# Side-chain edits in a nanobody against Wdr83

The target is WD repeat domain-containing protein 83 (Wdr83) from *Danio rerio*.

Target sequence: MAFPQPRPQAPQLPQHLWRTVDCQQGAVRAVRFNADGNYLLTCGSDKSLKLWSVSRGTLLKTYSGHGYEVLDADGSYDNSQLCSCSSDKTVILWDVASGQVTRKLRGHAGKVNCVQFNEEATVMLSGSIDGTVRCWDTRSRRMEPIQILDESQDGISSLKVSEHELLTGSVDGRVRRYDLRMGQLQVDYIGSPITCVCFSRDGQCTLSSSLDSTVRLLDKSTGEMLGEYSGHVNKGYKLDCCLTDKDTHVLSCSEDGHVYYWDLVEGSLTLKLPVGKAVVQSLSFHPTEPRLLTSMEGRVQVWGAEPEDAAENES

Starting nanobody (VHH), numbered sequentially rather than by an antibody scheme: QVQLVETGGGLVQPGGSLRLSCTASGFTFRTYFMSWVRQAPGKGLEWLSGISNGYVYTYYADSVKGRFTISRDNAKNTLYLQMNSLQPDDTAVYFCARLPDTWYQTYGSFDYWGQGTQVTVSS

A model of the two together, with the target as the first chain:
């Protein structure tokens, strides 16, 4: 025998509550792991962005500078920078260590729903209810975007960047995929306002959630629908969806206070995780471990695959 | 200052049609979802229809689906409601309303309302 088999035959799903954090930020509109999964970001309706240690559950820093609710945030790969977006129509670039605003970028005509760095953190991408995606150079002192994407006929709700591709979801019911090297655009019509988009971990599929209470998995290259997942409630909120760290299950937030898990291949409901009695608005899955963040009202919870004090410690 | 002004109400016979308009000012109209709501005499508020800021997504209460059509002209800052096949129980004051957050439910959370326009359906 060459190797032991370290893992049991059943998939490991984060269903055991490890930690509850009362963020004291009003409603938490978004929760995000950083790139390595050791830190988390919380976006508050009280206008604050906060950075926390996942393993300790302790507040590390508060970032104040937005004039209205913070709607999304992202951390750079090297943990040196944060970006955030807000109902104040701005995108802010932060220096993590000092807490100082490096840039406050204006130009969107409405609230900014989503923001992400590209992989090298040379560009920030922001999507707004104004129907545009704007690309901002992080290294330049210029305040104008380096590119504006205006193909959407309605607001942008979600965006994700992977290598040379940009994936966007719009209220116009379309998922758009831009090849940033080749300048090409592919459009997949879903037919209901999109609330969240993401890539599969293997990069071969896209996932979208929409206000028809349905999550859909599409083949990236052909646009063929490979899976359709329902039973949850998504009728009026920008709810998050994602795939597990190993692409075994599809997850969605729900307005009924649960996170739903479906088997990716079979499409069957595997787990209906009770988070609470209010809208579960945001979730984030750890990049490499079976660990989940959820937000519901002003509370963030960390979920793991093991029941006891198996919280991860940083060295 | 946000203002919403409804026009186009009036008296109409059963089975008739009417088109309501709502002119918006004081805000960036094209970045907000808009709705129509009505209040019949002695009753509470009833949400009728909503439309996304880019006008691609429209949605309706079951009571008016197929008879009413919501639309908007973002260049003129105007919201419309085309009402067909009107019946006496459509008699109400009709309001246009602005949603403060495009991701909340289709009713109950409006931050600004017009003064309303009376629609009366009778022979």
């Amino acid at each position: 025998m060459a190797f032991p088999q370290p893992r049991p035959q059943a998939p490991q799903l984060p269903q055991h509550l490890w930690r509850t954090v009362d963020c004291q930020q009003g409603a938490v509109r978004a929760v995000r792991f950083n790139a390595d999964g050791n830190y988390l970001l919380t976006c508050g309706s009280d206008k604050s962005l906060k950075l926390w240690s996942v393993s300790r559950g302790t507040l590390l820093k508060t970032y104040s500078g937005h004039g209205y609710e913070v709607l999304d945030a992202d951390g750079s790969y090297d943990n040196s920078q944060l970006c955030s977006c807000s109902s104040d129509k701005t995108v802010i670039l932060w220096d993590v260590a000092s807490g100082q605003v490096t840039r406050k970028l204006r130009g969107h005509a409405g609230k900014v729903n989503c923001v992400q760095f590209n992989e090298e953190a040379t560009v920030m991408l922001s999507g707004s209810i104004d129907g545009t995606v704007r690309c901002w150079d992080t290294r330049s002192r210029r305040m104008e975007p380096i590119q504006i994407l205006d193909e959407s006929q309605d607001g942008i709700s979600s965006l994700k960047v992977s290598e040379h591709e940009l994936l966007t979801g719009s209220v116009d019911g379309r998922v758009r995929r831009y090849d940033l090297r080749m300048g090409q655009l592919q459009v997949d019509y879903i037919g209901s306002p999109i609330t969240c988009v993401c890539f599969s971990r293997d990069g071969q599929c896209t996932l979208s959630s929409s206000l028809d209470s349905t999550v859909r998995l599409l083949d990236k290259s052909t646009g063929e629908m490979l899976g359709e997942y329902s039973g949850h409630v998504n009728k009026g909120y920008k709810l998050d969806c994602c795939l597990t760290d190993k692409d075994t299950h599809v997850l969605s937030c729900s307005e009924d206070g649960h996170v739903y898990y479906w088997d990716l291949v079979e499409g069957s409901l595997t787990l209906k995780l009770p988070v609470g009695k209010a809208v579960v608005q945001s979730l984030s899955f750890h990049p490499t471990e079976p660990r989940l963040l959820t937000s519901m009202e002003g509370r963030v919870q960390v979920w793991g695959a093991e029941p006891e004090d198996a919280a991860e410690n940083e060295s | 200052q946000v203002q919403l002004v409804e026009t186009g109400g009036g008296l109409v016979q059963p089975g008739g049609s009417l088109r309501l308009s709502c002119t918006a000012s004081g805000f960036t109209f094209r970045t907000y979802f808009m709705s129509w709501v009505r209040q019949a005499p002695g009753k509470g508020l009833e949400w009728l229809s909503g439309i996304s800021n880019g006008y691609v997504y429209t949605y309706y209460a079951d009571s008016v689906k197929g008879r009413f059509t919501i639309s908007r002209d973002n260049a003129k800052n105007t919201l419309y409601l085309q009402m067909n096949s009107l019946q006496p129980d459509d008699t109400a004051v009709y309001f246009c309303a602005r949603l403060p957050d495009t991701w909340y439910q289709t009713y109950g959370s409006f931050d600004y309302w017009g003064q309303g326009t009376q629609v009366t359906v009778s022979s």

All structures and binding effects described here are computed predictions, not laboratory measurements.

## N53K

The first candidate makes the edit N53K in CDR2 and is predicted to destabilize the complex. In the template, meaning the best design so far, binder N53 lies against target I129 and hydrogen-bonds to its backbone and to target D154. Lysine may be too long to bridge the two, but the candidate cannot be placed reliably on the target, so this remains conjecture.

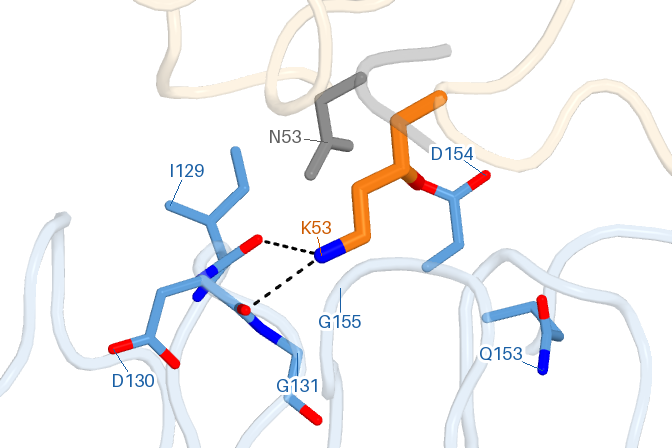
N53K near target I129 and D154, with the old side chain in gray, the new one in orange and target residues in blue. Dashes in these pictures mark polar contacts in a single prediction; the discussion ignores those that don't recur across predictions.

## T102L

T102L, in CDR3, is computed to be about neutral and is not kept. Threonine and leucine both rest on target I129. Gains elsewhere, including a hydrogen bond from binder W103 to target N113, may be offset by losses such as binder F33 leaving target V171.

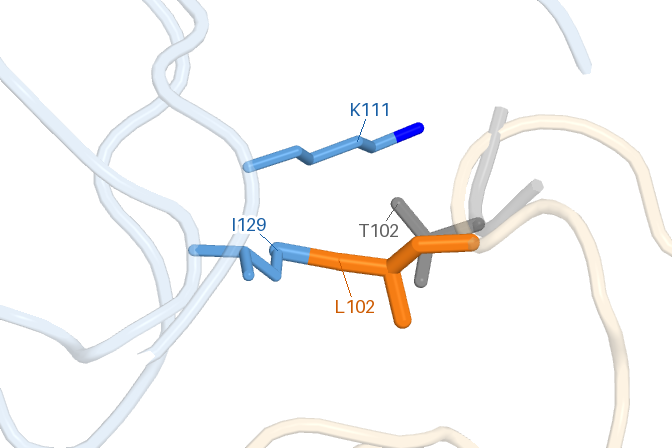
T102L beside target K111 and I129.

## V56T

The CDR2 edit V56T is expected to enhance affinity greatly, and this candidate becomes the template. Valine touches only target D172. Threonine also meets target Q153 and D154, and hydrogen-bonds to D154 through both backbone and side chain. Binder Y57 additionally reaches target L211. Threonine is nearly valine's shape, with a hydroxyl replacing a methyl, so the gain probably comes from giving an acidic loop a hydrogen-bond donor without added bulk.

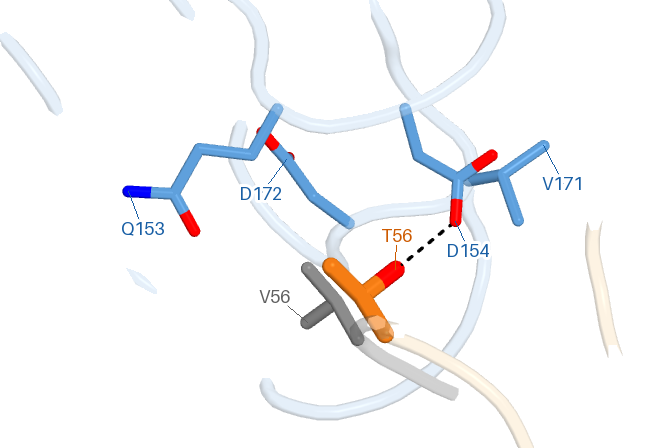
V56T with target Q153, D154, V171 and D172.

## N53T and T56H

A candidate combining N53T and T56H is inferior by the score. Binder T53 reproduces asparagine's contacts with target I129 and D154. Binder H56 stays against target Q153 and D172 but gives up the hydrogen bonds to D154. That loss is the likelier cause, although neither edit is tested alone.

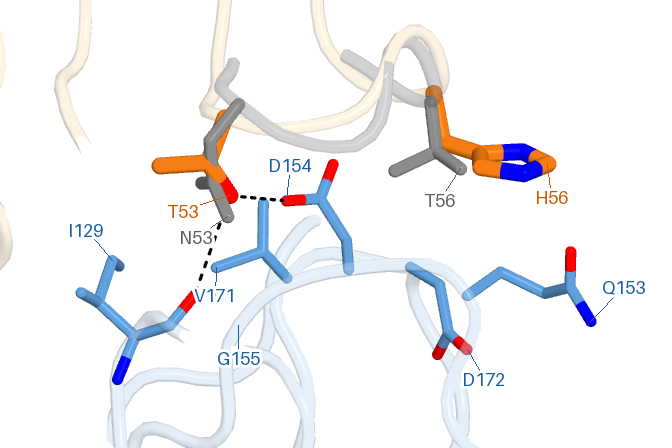
N53T and T56H near target I129, Q153, D154 and D172.

## W103I

W103I, in CDR3, leaves predicted affinity essentially unchanged, and the template keeps tryptophan. The indole spreads over target N113, I129, S157, V171 and K238, while the residue's backbone bonds to that of K238. Isoleucine touches only target Y237. The contacts do not explain why losing so much packing costs so little.

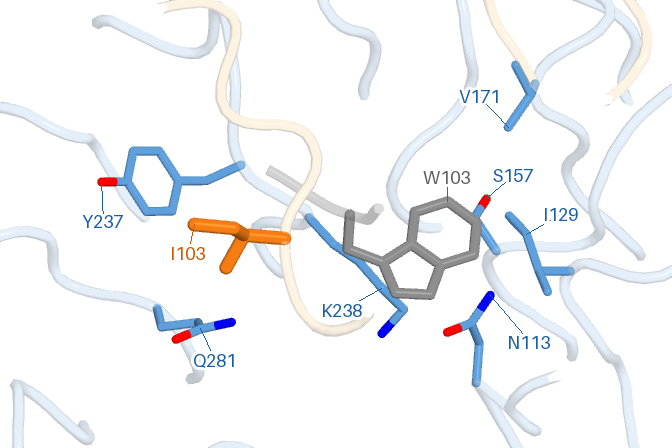
W103I among target N113, I129, S157, V171, Y237 and K238.

## N53Y and Q105F

Together, N53Y and the CDR3 edit Q105F are computed to be strongly unfavorable. Binder Y53 makes more contacts than asparagine, including hydrogen bonds to the target backbone at I129, G131, D154 and G155. Binder F105 remains on target Y237 but lacks glutamine's backbone bond to target G236. Fitting the tyrosine ring may shift the nanobody, since binder T31 leaves target A109 and D130, but either edit could be responsible.

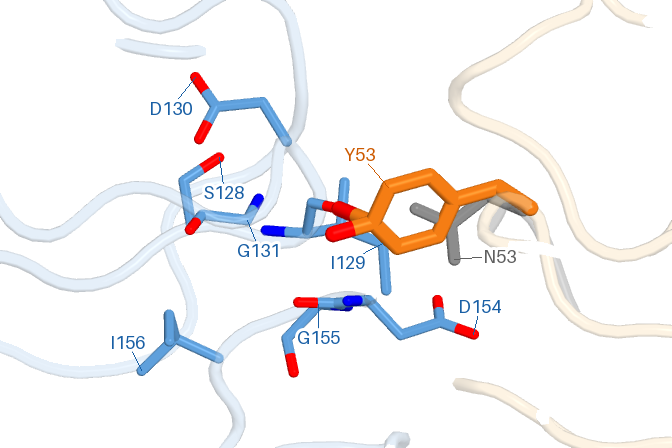
N53Y beside target I129, D130, G131, D154 and G155.

## N53S and T106P

Pairing N53S with T106P in CDR3 is predicted to stabilize the complex, and both edits enter the template. Binder S53 keeps a hydrogen bond to target D154 while dropping the one to the I129 backbone, and the backbone of binder Y55 now bonds to D154 too. Binder P106 extends threonine's contact with target G236 to Y237. Serine may let CDR2 settle around the aspartate, and proline may stiffen CDR3, but their contributions cannot be separated.

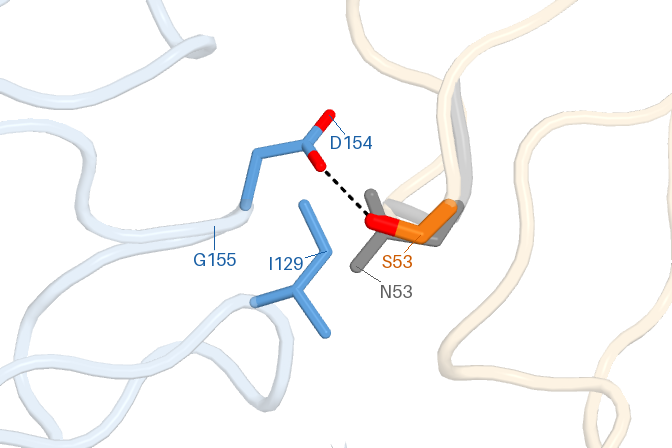
N53S with target I129, D154 and G155.

## P106W

P106W is expected to reduce affinity, so proline stays. The tryptophan trades proline's contacts with target G236 and Y237 for one with target L211, which binder Y57 no longer touches. A compact residue seems to suit the G236 loop, where glycine leaves the backbone open to close approach, whereas a large ring may compete with Y57.

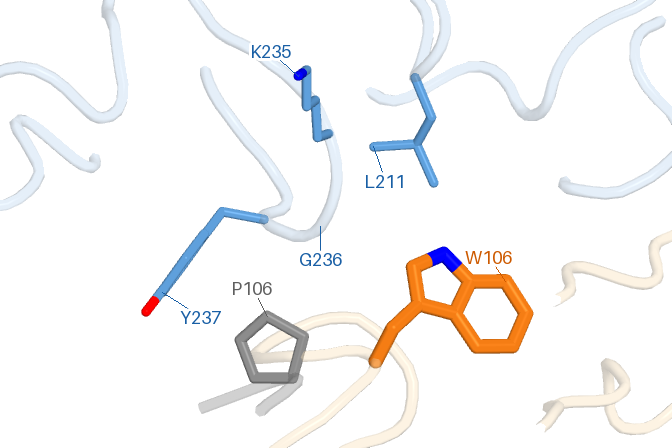
P106W near target L211, G236 and Y237.

## T56V

Restoring valine with T56V gives a candidate that is far inferior by the score. Packing against target Q153 and D172 survives, but target D154 loses its hydrogen bonds from binder position 56 and from the Y55 backbone. This mirrors V56T in a different template and strengthens the inference that the hydroxyl matters.

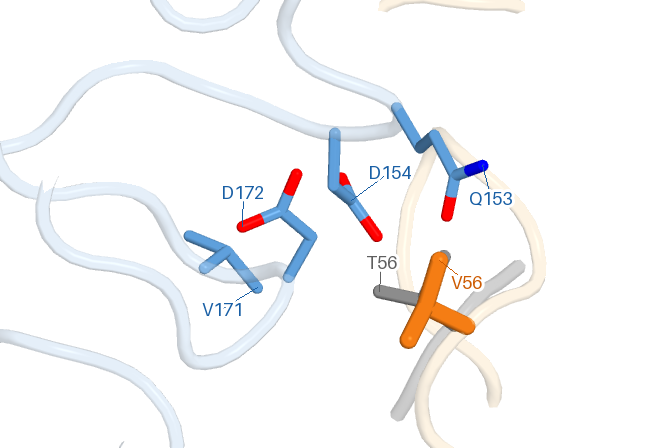
T56V with target Q153, D154, V171 and D172.

## F33M

In CDR1, F33M is roughly level with the template by the score and is not adopted. Phenylalanine leans on target V171, whereas methionine finds no lasting partner. A new salt bridge from binder D101 to target K111 and a hydrogen bond from binder Y107 to target E255 may compensate.

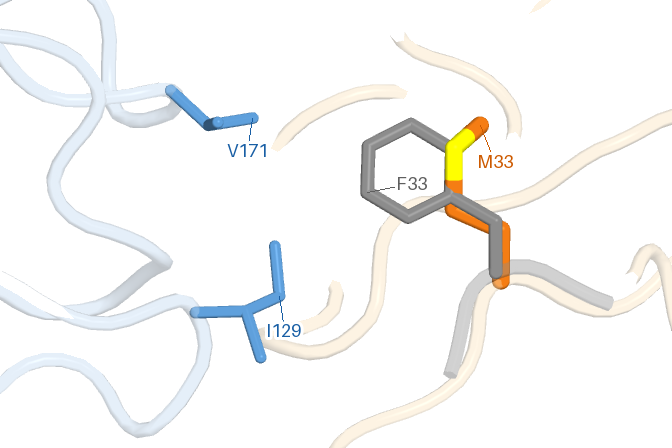
F33M near target I129 and V171.

## G54H

The CDR2 edit G54H is predicted to destabilize the complex severely. Histidine preserves glycine's backbone bond to target D154, adds a side-chain bond to it, and also touches target D130 and Q153. However, binder Y55 loses its backbone bond to D154. Glycine permits backbone angles that other residues resist, so histidine may strain or crowd this turn despite its extra contacts.

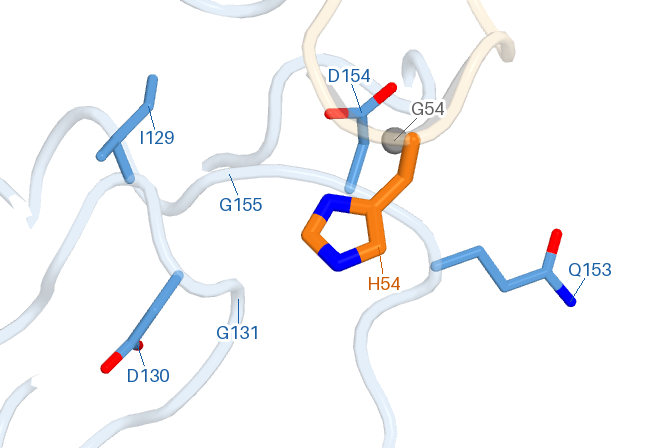
G54H beside target D130, Q153 and D154.

## F33W

F33W is computed to be favorable and joins the template. Both aromatic side chains sit on target V171, and binder W103 gains a contact with target L211. The larger ring plausibly fills this hydrophobic spot better or supports CDR3. Since methionine is about neutral here, the benefit seems to come from tryptophan's breadth more than from simply touching V171.

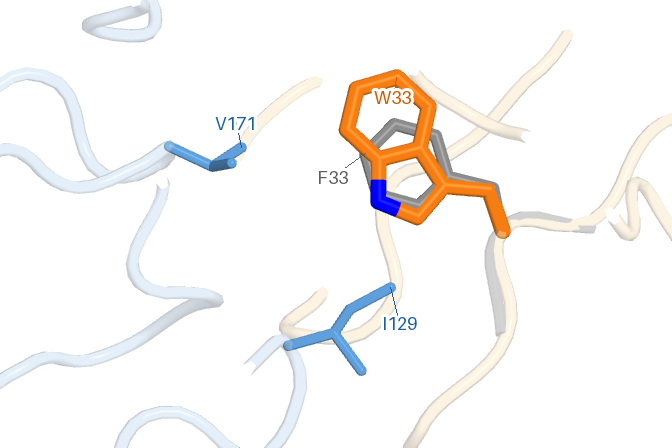
F33W near target I129 and V171.

## P100D and Y104Q

With P100D and Y104Q, both in CDR3, the candidate is expected to have reduced affinity. The backbone of binder P100 bonds to target K111, whereas D100 has no persistent target contact. Binder Y104 lies against target R29, L71 and Q281; glutamine keeps R29, touches Y237 and hydrogen-bonds to Q281, but leaves L71. The salt bridge from binder D101 to target R29 also disappears. Lost proline rigidity, lost aromatic packing or both could account for the result.

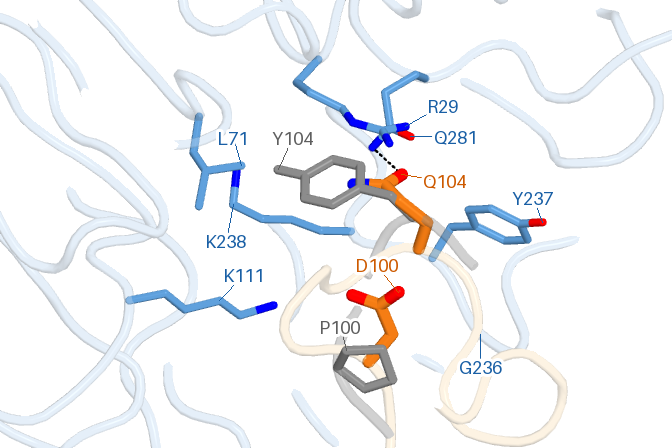
P100D and Y104Q with target R29, L71, K111, Y237 and Q281.

## D101S

By the score, the CDR3 edit D101S is inferior to the template. Aspartate forms a salt bridge with target R29 while sitting near the like charge of target E69. Serine removes that repulsion and hydrogen-bonds to E69, but forfeits the salt bridge. The attraction to arginine appears to outweigh the awkward neighbor.

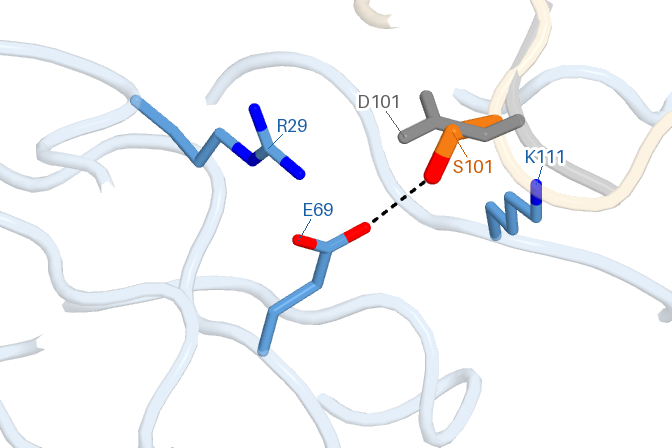
D101S among target R29, E69 and K111.

## The resulting design

The best design overall is the F33W candidate, which also carries N53S, V56T and T106P. It is far superior to the start by the score, and its interface is predicted with confidence.

Final sequence: QVQLVETGGGLVQPGGSLRLSCTASGFTFRTYWMSWVRQAPGKGLEWLSGISSGYTYTYYADSVKGRFTISRDNAKNTLYLQMNSLQPDDTAVYFCARLPDTWYQPYGSFDYWGQGTQVTVSS

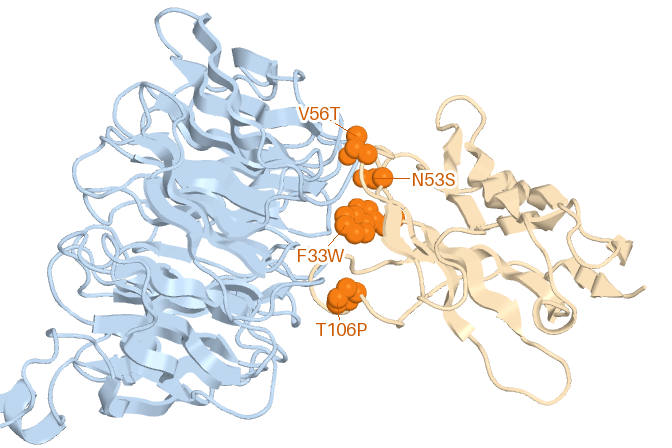
The whole final complex, with the target in pale blue, the binder in pale orange and the side chains changed from the start as orange spheres.

## What this target wants from a binder

The predictions most clearly favor a compact, polar CDR2 around target D154, which receives hydrogen bonds from binder S52, S53, G54, Y55 and T56. Threonine at 56 and glycine at 54 have the strongest support from single edits. Serine at 53 is favored in combination with proline at 106, which lies against target G236 and Y237.

Aromatic residues supply much of the remaining modelled interface. Tryptophan is preferred at binder position 33, over target V171. Binder Y57 covers target P193 and L211, and binder Y104 covers target R29, L71 and Q281, though neither tyrosine is tested alone. Binder W103 makes broad contact, yet isoleucine does about as well there. At binder position 101, the predictions favor an acid that pairs with target R29.

They disfavor valine at binder position 56, histidine at 54, lysine at 53, tryptophan at 106 and serine at 101. Above all, they argue against adding bulk around target D154, even when the larger side chain makes more contacts.